Scientist: How does a helical binder grip a surface made largely of loops, rich in glycine and proline, with exposed backbone and few large side chains? That is the problem at this site on a cytochrome b5 heme-binding domain-containing protein from the Parcubacteria group.

The target sequence is: MGDTAADTNGGQASFTLEEVAQHNSASDCWIAIHGKVYDVTSFIGNHPGGPAILQGCGKDATGLYEKRPGAGTPHSQNARDLLVSFFIGDLAPE

The starting binder, a 90-residue minibinder, is: PEEYIELAFDLVDGGSTREEIDAGLDELEAFFGDDPEKAAAVRRAKAAKSNFETSIALEELVLVLAEERLSPEDKAFYEETIRLTEEIMQ

Here is the predicted structure of the unmutated complex.
Amino acid sequence: MGDTAADTNGGQASFTLEEVAQHNSASDCWIAIHGKVYDVTSFIGNHPGGPAILQGCGKDATGLYEKRPGAGTPHSQNARDLLVSFFIGDLAPE
Amino acid sequence: PEEYIELAFDLVDGGSTREEIDAGLDELEAFFGDDPEKAAAVRRAKAAKSNFETSIALEELVLVLAEERLSPEDKAFYEETIRLTEEIMQ
């Protein structure tokens, strides 16, 4: 099949956590939240705020996303809406 | 006072425009203006010019405003975020 595992025949890409882990830097940053994968590379440096996302690069960041450290409340609606725009596919189940 | 600390958490989470951040910082400055350390942290965030500088200043603002609320683990999280962002700027 080959080197284009991110390409799909159904319009939805699927990625393993191993593939997500390959994108673990500020210049190439993927995160997984609730079974969805986001490429947030372009967000870093182009929006004020939100650098905590750097600690999720290459990882399943669901816990950090749902539980802002110290806040006790979820992320703002605007932050959640912005995340949708970086969606690239689903996380493959194990 | 909890409402204003929560506002700081909202400002740092990446969902706010620069204009919304500036308005929020004005509110925080008004509320915390009698505390020199907190007021200085707000002014540093207002003065920041780049997205990365703004992000660092907002993380530092959370550390200052929410000091009594943050566990050692939460403080370490925000401190590490600052270090990572500074590395990108260099």

Colleague: Every structure and binding outcome here is computed from models, not measured. At the start, the binder's first helix meets target Arg68 through Ser76, its fourth lies along target Ile44 through Pro51, and its fifth reaches target Leu54, Gln55 and Pro69. Each mutant is compared with the reference, the best design so far, and replacements always refer to the binder.

Scientist: What happens with Tyr78Lys, Leu84Arg and Thr85Met?

Colleague: This mutant is computed to be unfavorable. In the fifth helix, Tyr78 hydrogen-bonds to the backbone of target Pro69, Leu84 rests on target Leu54 and Gln55, and Thr85 only grazes the target. Charges may be poor substitutes for those packing side chains, but the mutant has no reliable pose to check.

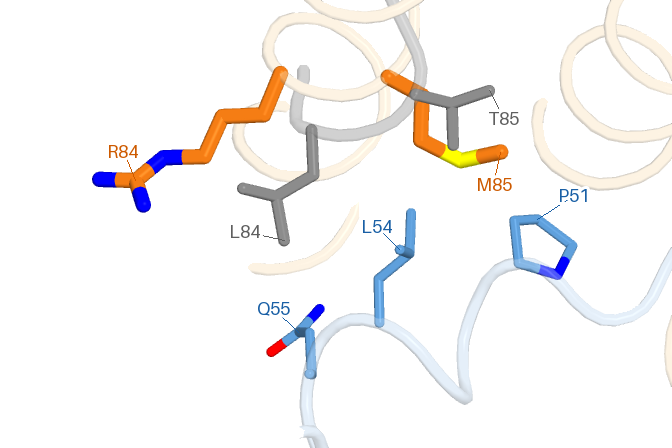
Leu84Arg and Thr85Met, overlaid on the earlier pose near target Pro51, Leu54 and Gln55, with old side chains gray, new ones orange and target residues blue. Throughout, dashed lines are the polar contacts of just the one model drawn; some don't hold up in repeat predictions, and the text doesn't count them.

Scientist: And Leu70Met with Tyr78His?

Colleague: The pair is computed to be favorable and becomes the reference. Met70, in a loop, lies against target Gly70 as leucine does. His78 keeps the hydrogen bond to the backbone of target Pro69 without tyrosine's packing, so a smaller ring that donates a hydrogen bond seems sufficient. Neither replacement can be credited alone.

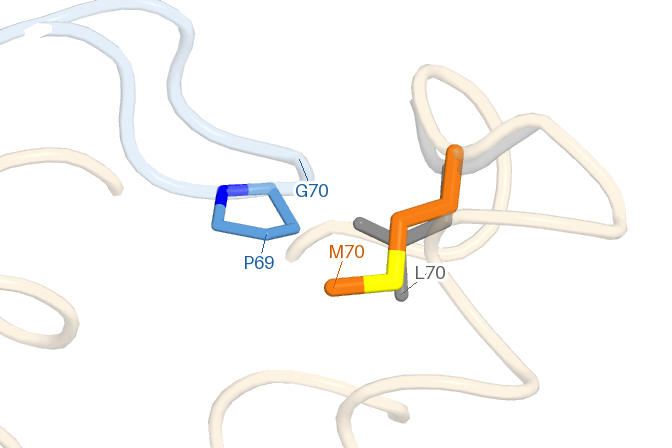
Leu70Met beside target Pro69 and Gly70.

Scientist: How about Gly15Glu and Phe52Met?

Colleague: Together they are computed to be unfavorable. Glu15, in the loop after the first helix, adds a hydrogen bond to target Ser76 and packs against target Ala79. However, Met52 in the fourth helix retains only target Gly45, whereas phenylalanine also covers target Ile44 and Pro51. Lost coverage or lost glycine flexibility could outweigh the new bond.

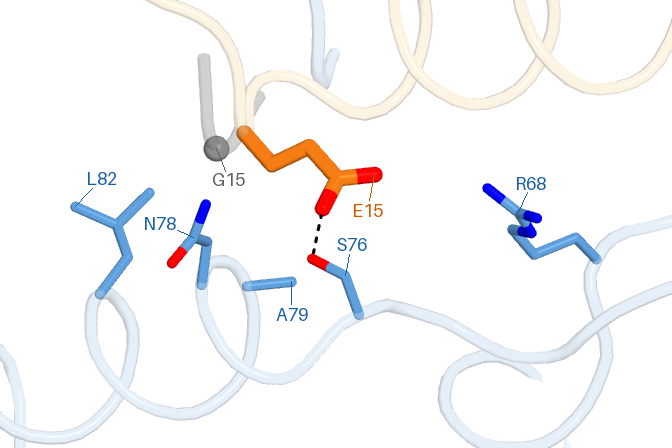
Gly15Glu near target Ser76, Asn78 and Ala79.

Scientist: What do Asp74Arg and Phe77Val do?

Colleague: They are computed to be strongly unfavorable. In the reference's fifth helix, Asp74 hydrogen-bonds to the backbone of target Gly70, and Phe77 spans target Gln55, Leu64 and Pro69. The mutant cannot be placed with confidence, though valine's short reach and a positive charge near target Arg68 are plausible liabilities.

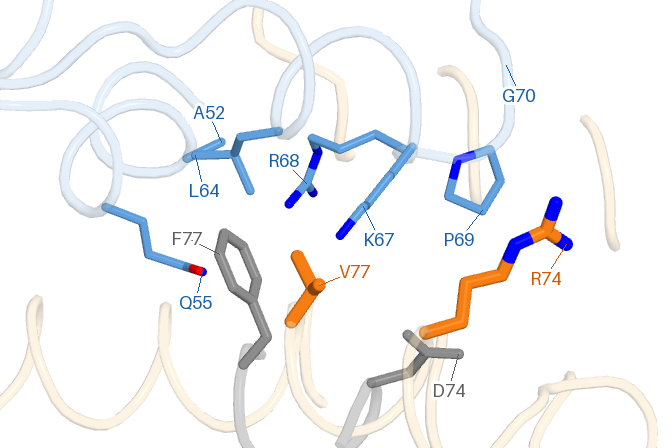
Asp74Arg and Phe77Val near target Gln55, Leu64, Pro69 and Gly70.

Scientist: Suppose we combine Phe9Met, Phe52Met and Phe77Ile.

Colleague: That combination is computed to be unfavorable. Met9, in the first helix, preserves packing on target Gly70 and Ala71 and adds target Arg68. But Met52 again loses target Ile44 and Pro51, and Ile77 stops packing against target Gln55 and Leu64. Broad rings probably cover these surfaces better.

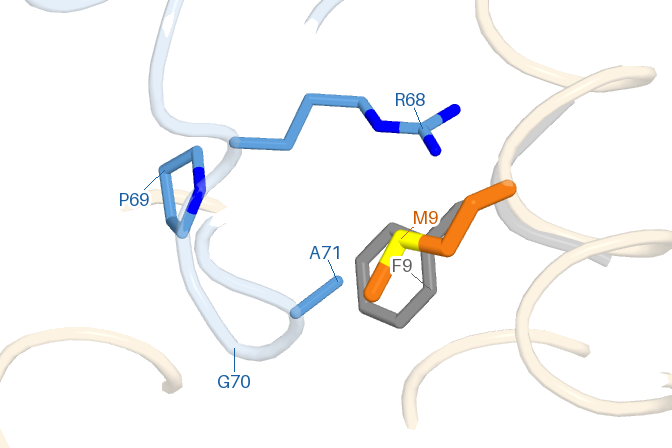
Phe9Met beside target Arg68, Gly70 and Ala71.

Scientist: What about Asp13Glu with Ser16Ala?

Colleague: The result is computed to be unfavorable. Asp13, in the first helix, forms a salt bridge with target Arg68 and hydrogen-bonds to target Ser76. Glutamate keeps these and adds a hydrogen bond to target His75 and packing on target Ala79, while loop position 16 stays peripheral. Binder Phe52 and Thr85 slip off target Pro51, but the contacts offer no clear explanation.

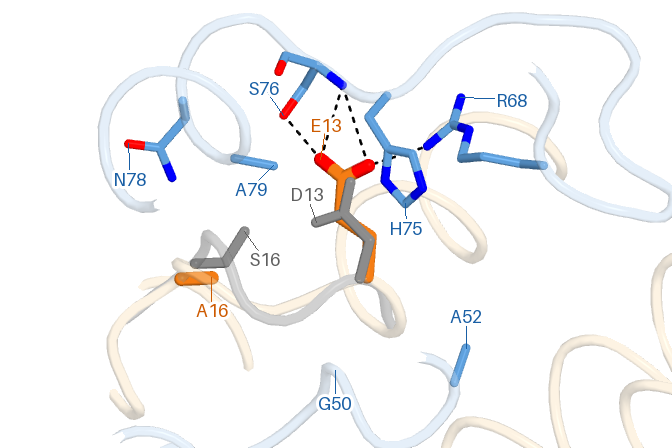
Asp13Glu and Ser16Ala near target Arg68, His75, Ser76 and Asn78.

Scientist: How do Arg69Tyr and Phe77Arg fare?

Colleague: This mutant is computed to be unfavorable by a wide margin. Position 69, in the fourth helix, only brushes the target with either residue. Arg77 still reaches target Leu64 and Pro69 and bonds to the backbone of target Lys67, but loses packing on target Gln55. A flexible, charged chain seems a poor stand-in for the ring.

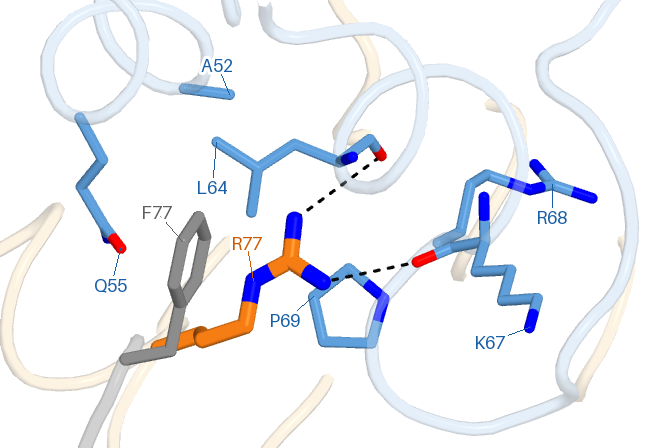
Phe77Arg among target Gln55, Leu64, Lys67 and Pro69.

Scientist: And Ala23Arg with Glu27Ile?

Colleague: These are computed to be favorable, and both enter the reference. Neither second-helix position touches the target consistently, before or after. Elsewhere, binder Val12 regains a backbone hydrogen bond with target Gly50, while other contacts come and go. An effect on the binder's own fold is possible, but the interface does not explain the gain.

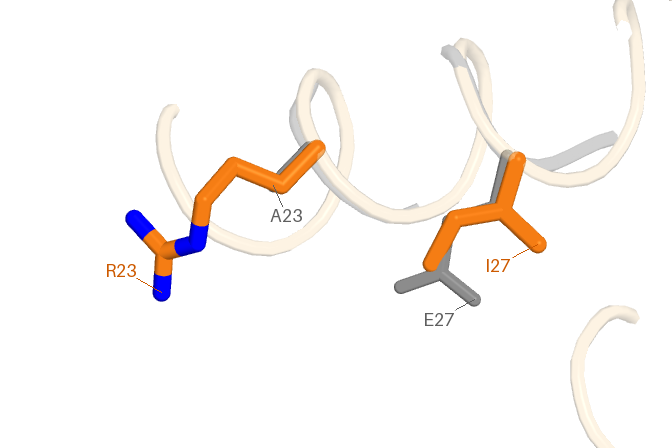
Ala23Arg and Glu27Ile, with no target residue close enough to be drawn.

Scientist: What comes of Asp13Glu, Glu20Ala and Ile21Leu?

Colleague: The set is computed to be unfavorable. Glu13 keeps the salt bridge to target Arg68, but binder Asp10 loses its packing on target Ser76. In the second helix, Ala20 gives up a faint contact with target Asn78, and Leu21 rests on target Pro48 like isoleucine. The longer acid might crowd its neighbors, though the cause is unclear.

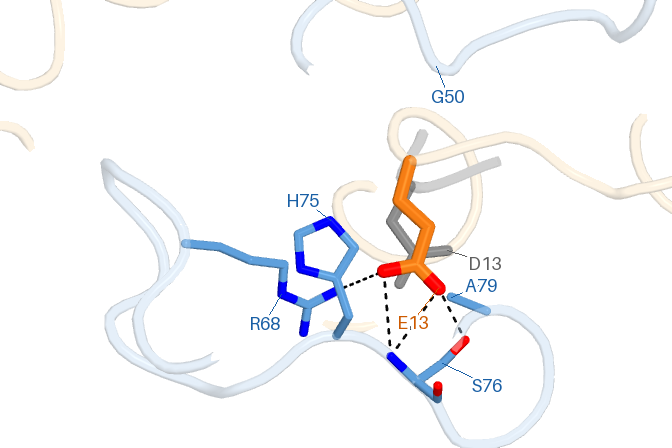
Asp13Glu beside target Arg68, His75, Ser76 and Ala79.

Scientist: And if Asp13Glu comes with Phe9Tyr and Glu20Thr?

Colleague: That mutant is computed to be markedly unfavorable. Tyr9 hydrogen-bonds to the backbone of target Pro69 and Ala71, replacing a backbone bond to target Arg68. Thr20 loses touch with target Asn78, and binder Val12 loses its bond to target Gly50. Glu13 again reaches target Ala79, yet every mutant containing it falls behind, suggesting that aspartate's length fits better.

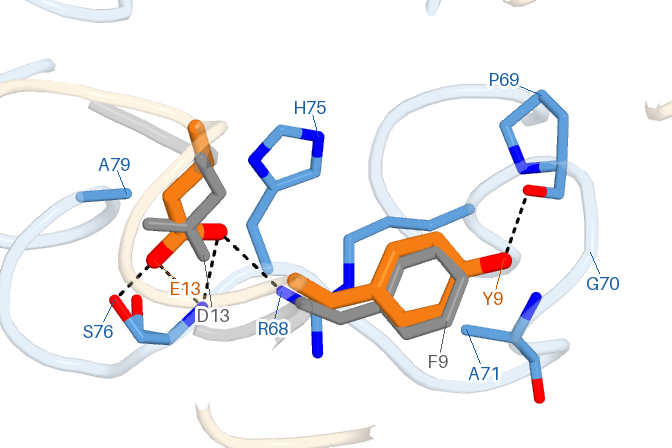
Phe9Tyr and Asp13Glu near target Arg68, Pro69, Ala71 and Ser76.

Scientist: What is the effect of Gly15Ser and Glu19Ala?

Colleague: It is computed to be unfavorable. Ser15 bonds to target Ser76 and packs on target Asn78 and Ala79, which glycine hardly reaches, while binder Asp10 loses target Ser76. Position 19, in the second helix, stays clear of the target. As with Glu15, added contacts bring no benefit, perhaps because this loop needs glycine's backbone freedom.

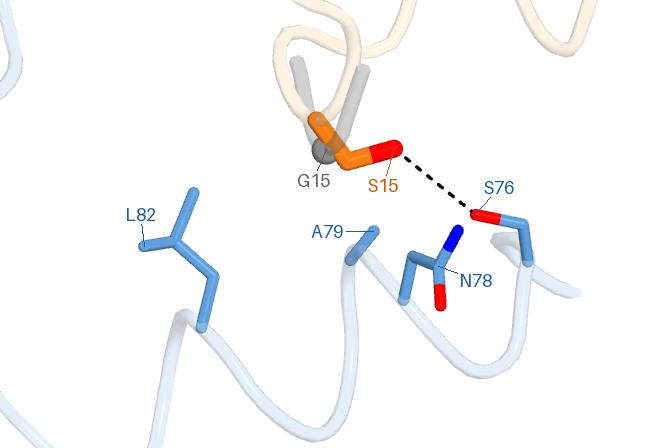
Gly15Ser near target Ser76, Asn78 and Ala79.

Scientist: Consider Asp13Leu, Ile21Leu and Thr81Ile.

Colleague: They are computed to be heavily unfavorable, and no trustworthy pose emerges. Leucine cannot reproduce Asp13's salt bridge to target Arg68 or its side-chain bonding to target Ser76. Nor can isoleucine supply the hydrogen bond from Thr81, in the fifth helix, to target Gln55. Those losses seem likelier causes than the mild change over target Pro48.

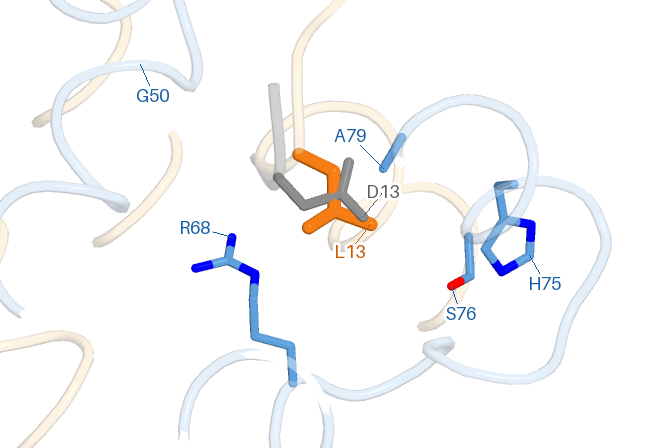
Asp13Leu near target Arg68, His75 and Ser76.

Scientist: How about Thr81His with Glu86Arg?

Colleague: This pairing is computed to be sharply unfavorable. His81 keeps a hydrogen bond to target Gln55 and adds one to the backbone of target Ala52, but leaves target Pro51. Position 86, further along that helix, has no lasting contact either way. Binder Val12 and Asn51 lose bonds to the backbone of target Gly50 and Gly45, respectively, which may reflect poorer seating.

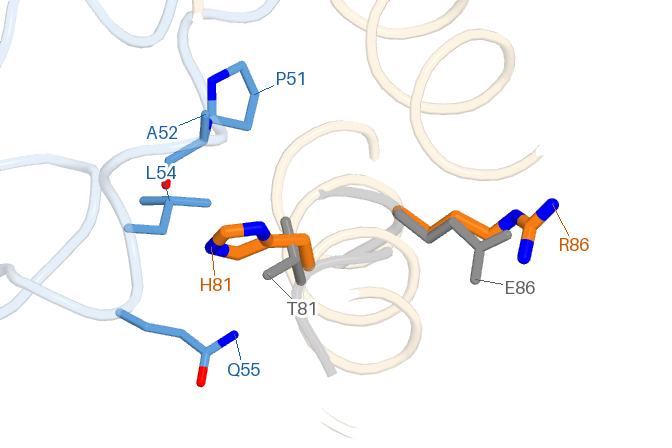
Thr81His and Glu86Arg, with target Pro51, Ala52, Leu54 and Gln55.

Scientist: And Thr81His with Glu19Ala and Glu59Ser?

Colleague: This one is computed to be favorable, making it the reference. Here His81 packs on target Pro51 and Leu54 without bonding to target Gln55. Ser59, in the fourth helix, gives up glutamate's contact with target Pro51, which binder Val12 now touches, and Ala19 remains away from the target. The shorter serine may let the ring settle differently. Since His81 and Ala19 also appear in unfavorable mutants, context seems to matter.

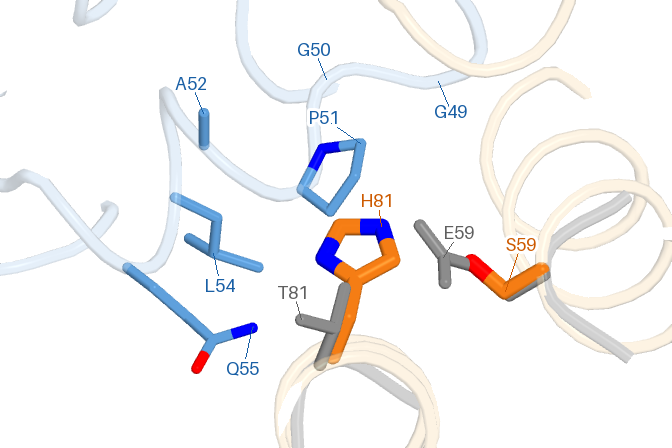
Thr81His and Glu59Ser around target Pro51, Leu54 and Gln55.

Scientist: What happens with Glu6Val, Phe52Trp and Ile88Met?

Colleague: The trio is computed to be unfavorable. Valine removes the first-helix salt bridge from Glu6 to target Arg68 and its hydrogen bond to target Thr73. Trp52 extends beyond target Gly45 to Asn46 and Pro48, while binder Ile21 loses that proline. Met88, in the fifth helix, trades target Ala26 for Ile44. Extra bulk apparently fails to repay the polar losses.

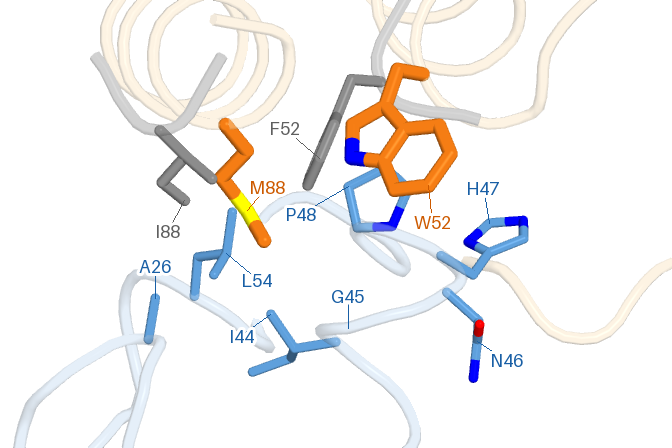
Phe52Trp and Ile88Met near target Ala26, Ile44, Gly45, Pro48 and Leu54.

Scientist: What about Phe9Gln, Asp10Glu and Phe52Ser?

Colleague: A large change results, computed to be unfavorable. In the reference, Phe9 covers target Arg68, Gly70 and Ala71, Asp10 pairs with target Arg68, and Phe52 lies on target Gly45. The mutant's placement is uncertain, but small or polar side chains probably cover exposed glycines less well than flat rings.

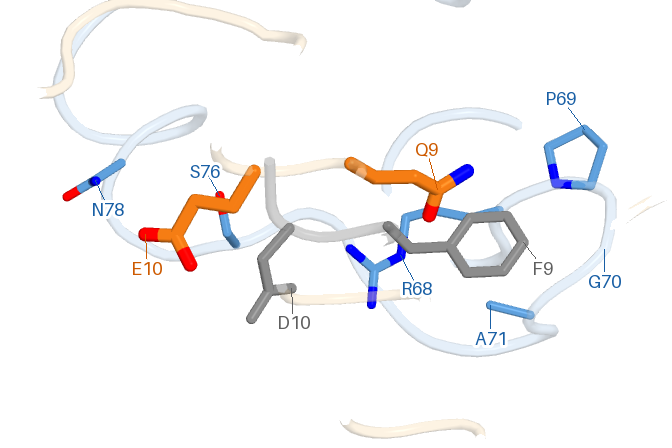
Phe9Gln and Asp10Glu, overlaid on the earlier pose near target Arg68, Gly70, Ala71 and Ser76.

Scientist: And Glu20Lys with Glu80Asp?

Colleague: These are computed to be strongly unfavorable. Glu20 hydrogen-bonds to target Asn78 in this reference, and lysine loses that contact. In the fifth helix, the shorter Asp80 scarcely reaches target Gln55, where glutamate packs. The first helix also loses some packing, so these edge residues may help position the binder.

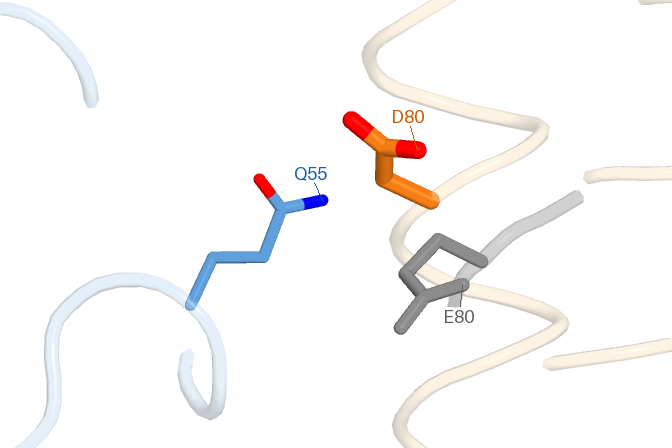
Glu80Asp beside target Gln55.

Scientist: Which design comes out best overall?

Colleague: The one carrying Glu19Ala, Ala23Arg, Glu27Ile, Glu59Ser, Leu70Met, Tyr78His and Thr81His. It is computed to be far more favorable than the start, with a confidently predicted interface.

Its sequence is: PEEYIELAFDLVDGGSTRAEIDRGLDILEAFFGDDPEKAAAVRRAKAAKSNFETSIALSELVLVLAEERMSPEDKAFHEEHIRLTEEIMQ

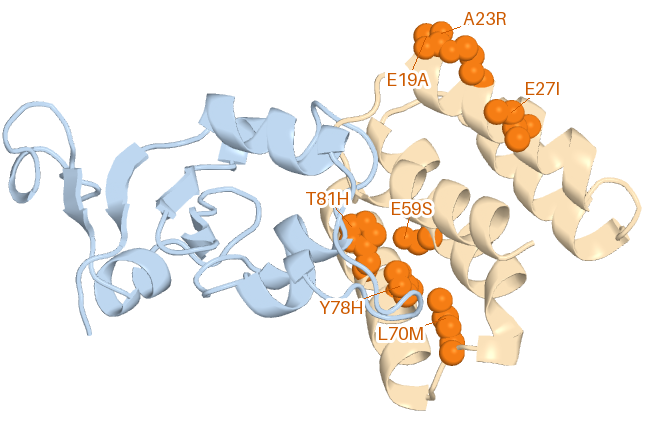
The final complex, with the target pale blue, the binder pale orange and side chains that differ from the start as orange spheres.

Scientist: What does this target want from a binder?

Colleague: Replacements come in groups, so individual preferences are inferences. The predictions favor binder acids Glu6, Asp10 and Asp13 around target Arg68, with the short Asp13 also bonding to target Ser76. They favor flat rings: binder Phe9 over target Gly70 and Ala71, Phe52 over target Gly45, and Phe77 against target Leu64 and Pro69.

Exposed target backbone takes hydrogen bonds from binder Val12, Asn51, Ser55, Asp74 and His78. Nonpolar binder Ile21 covers target Pro48, while Leu84 and Ile88 cover target Leu54, joined by His81 in the design with Ser59. At the edges, binder Glu20 and Glu80 reach target Asn78 and Gln55.

The predictions argue against removing or lengthening the acid at binder position 13, replacing Gly15, shrinking the phenylalanines, or putting positive charges at binder positions 74, 77 and 84. Above all, they favor preserving this fit over simply adding contacts.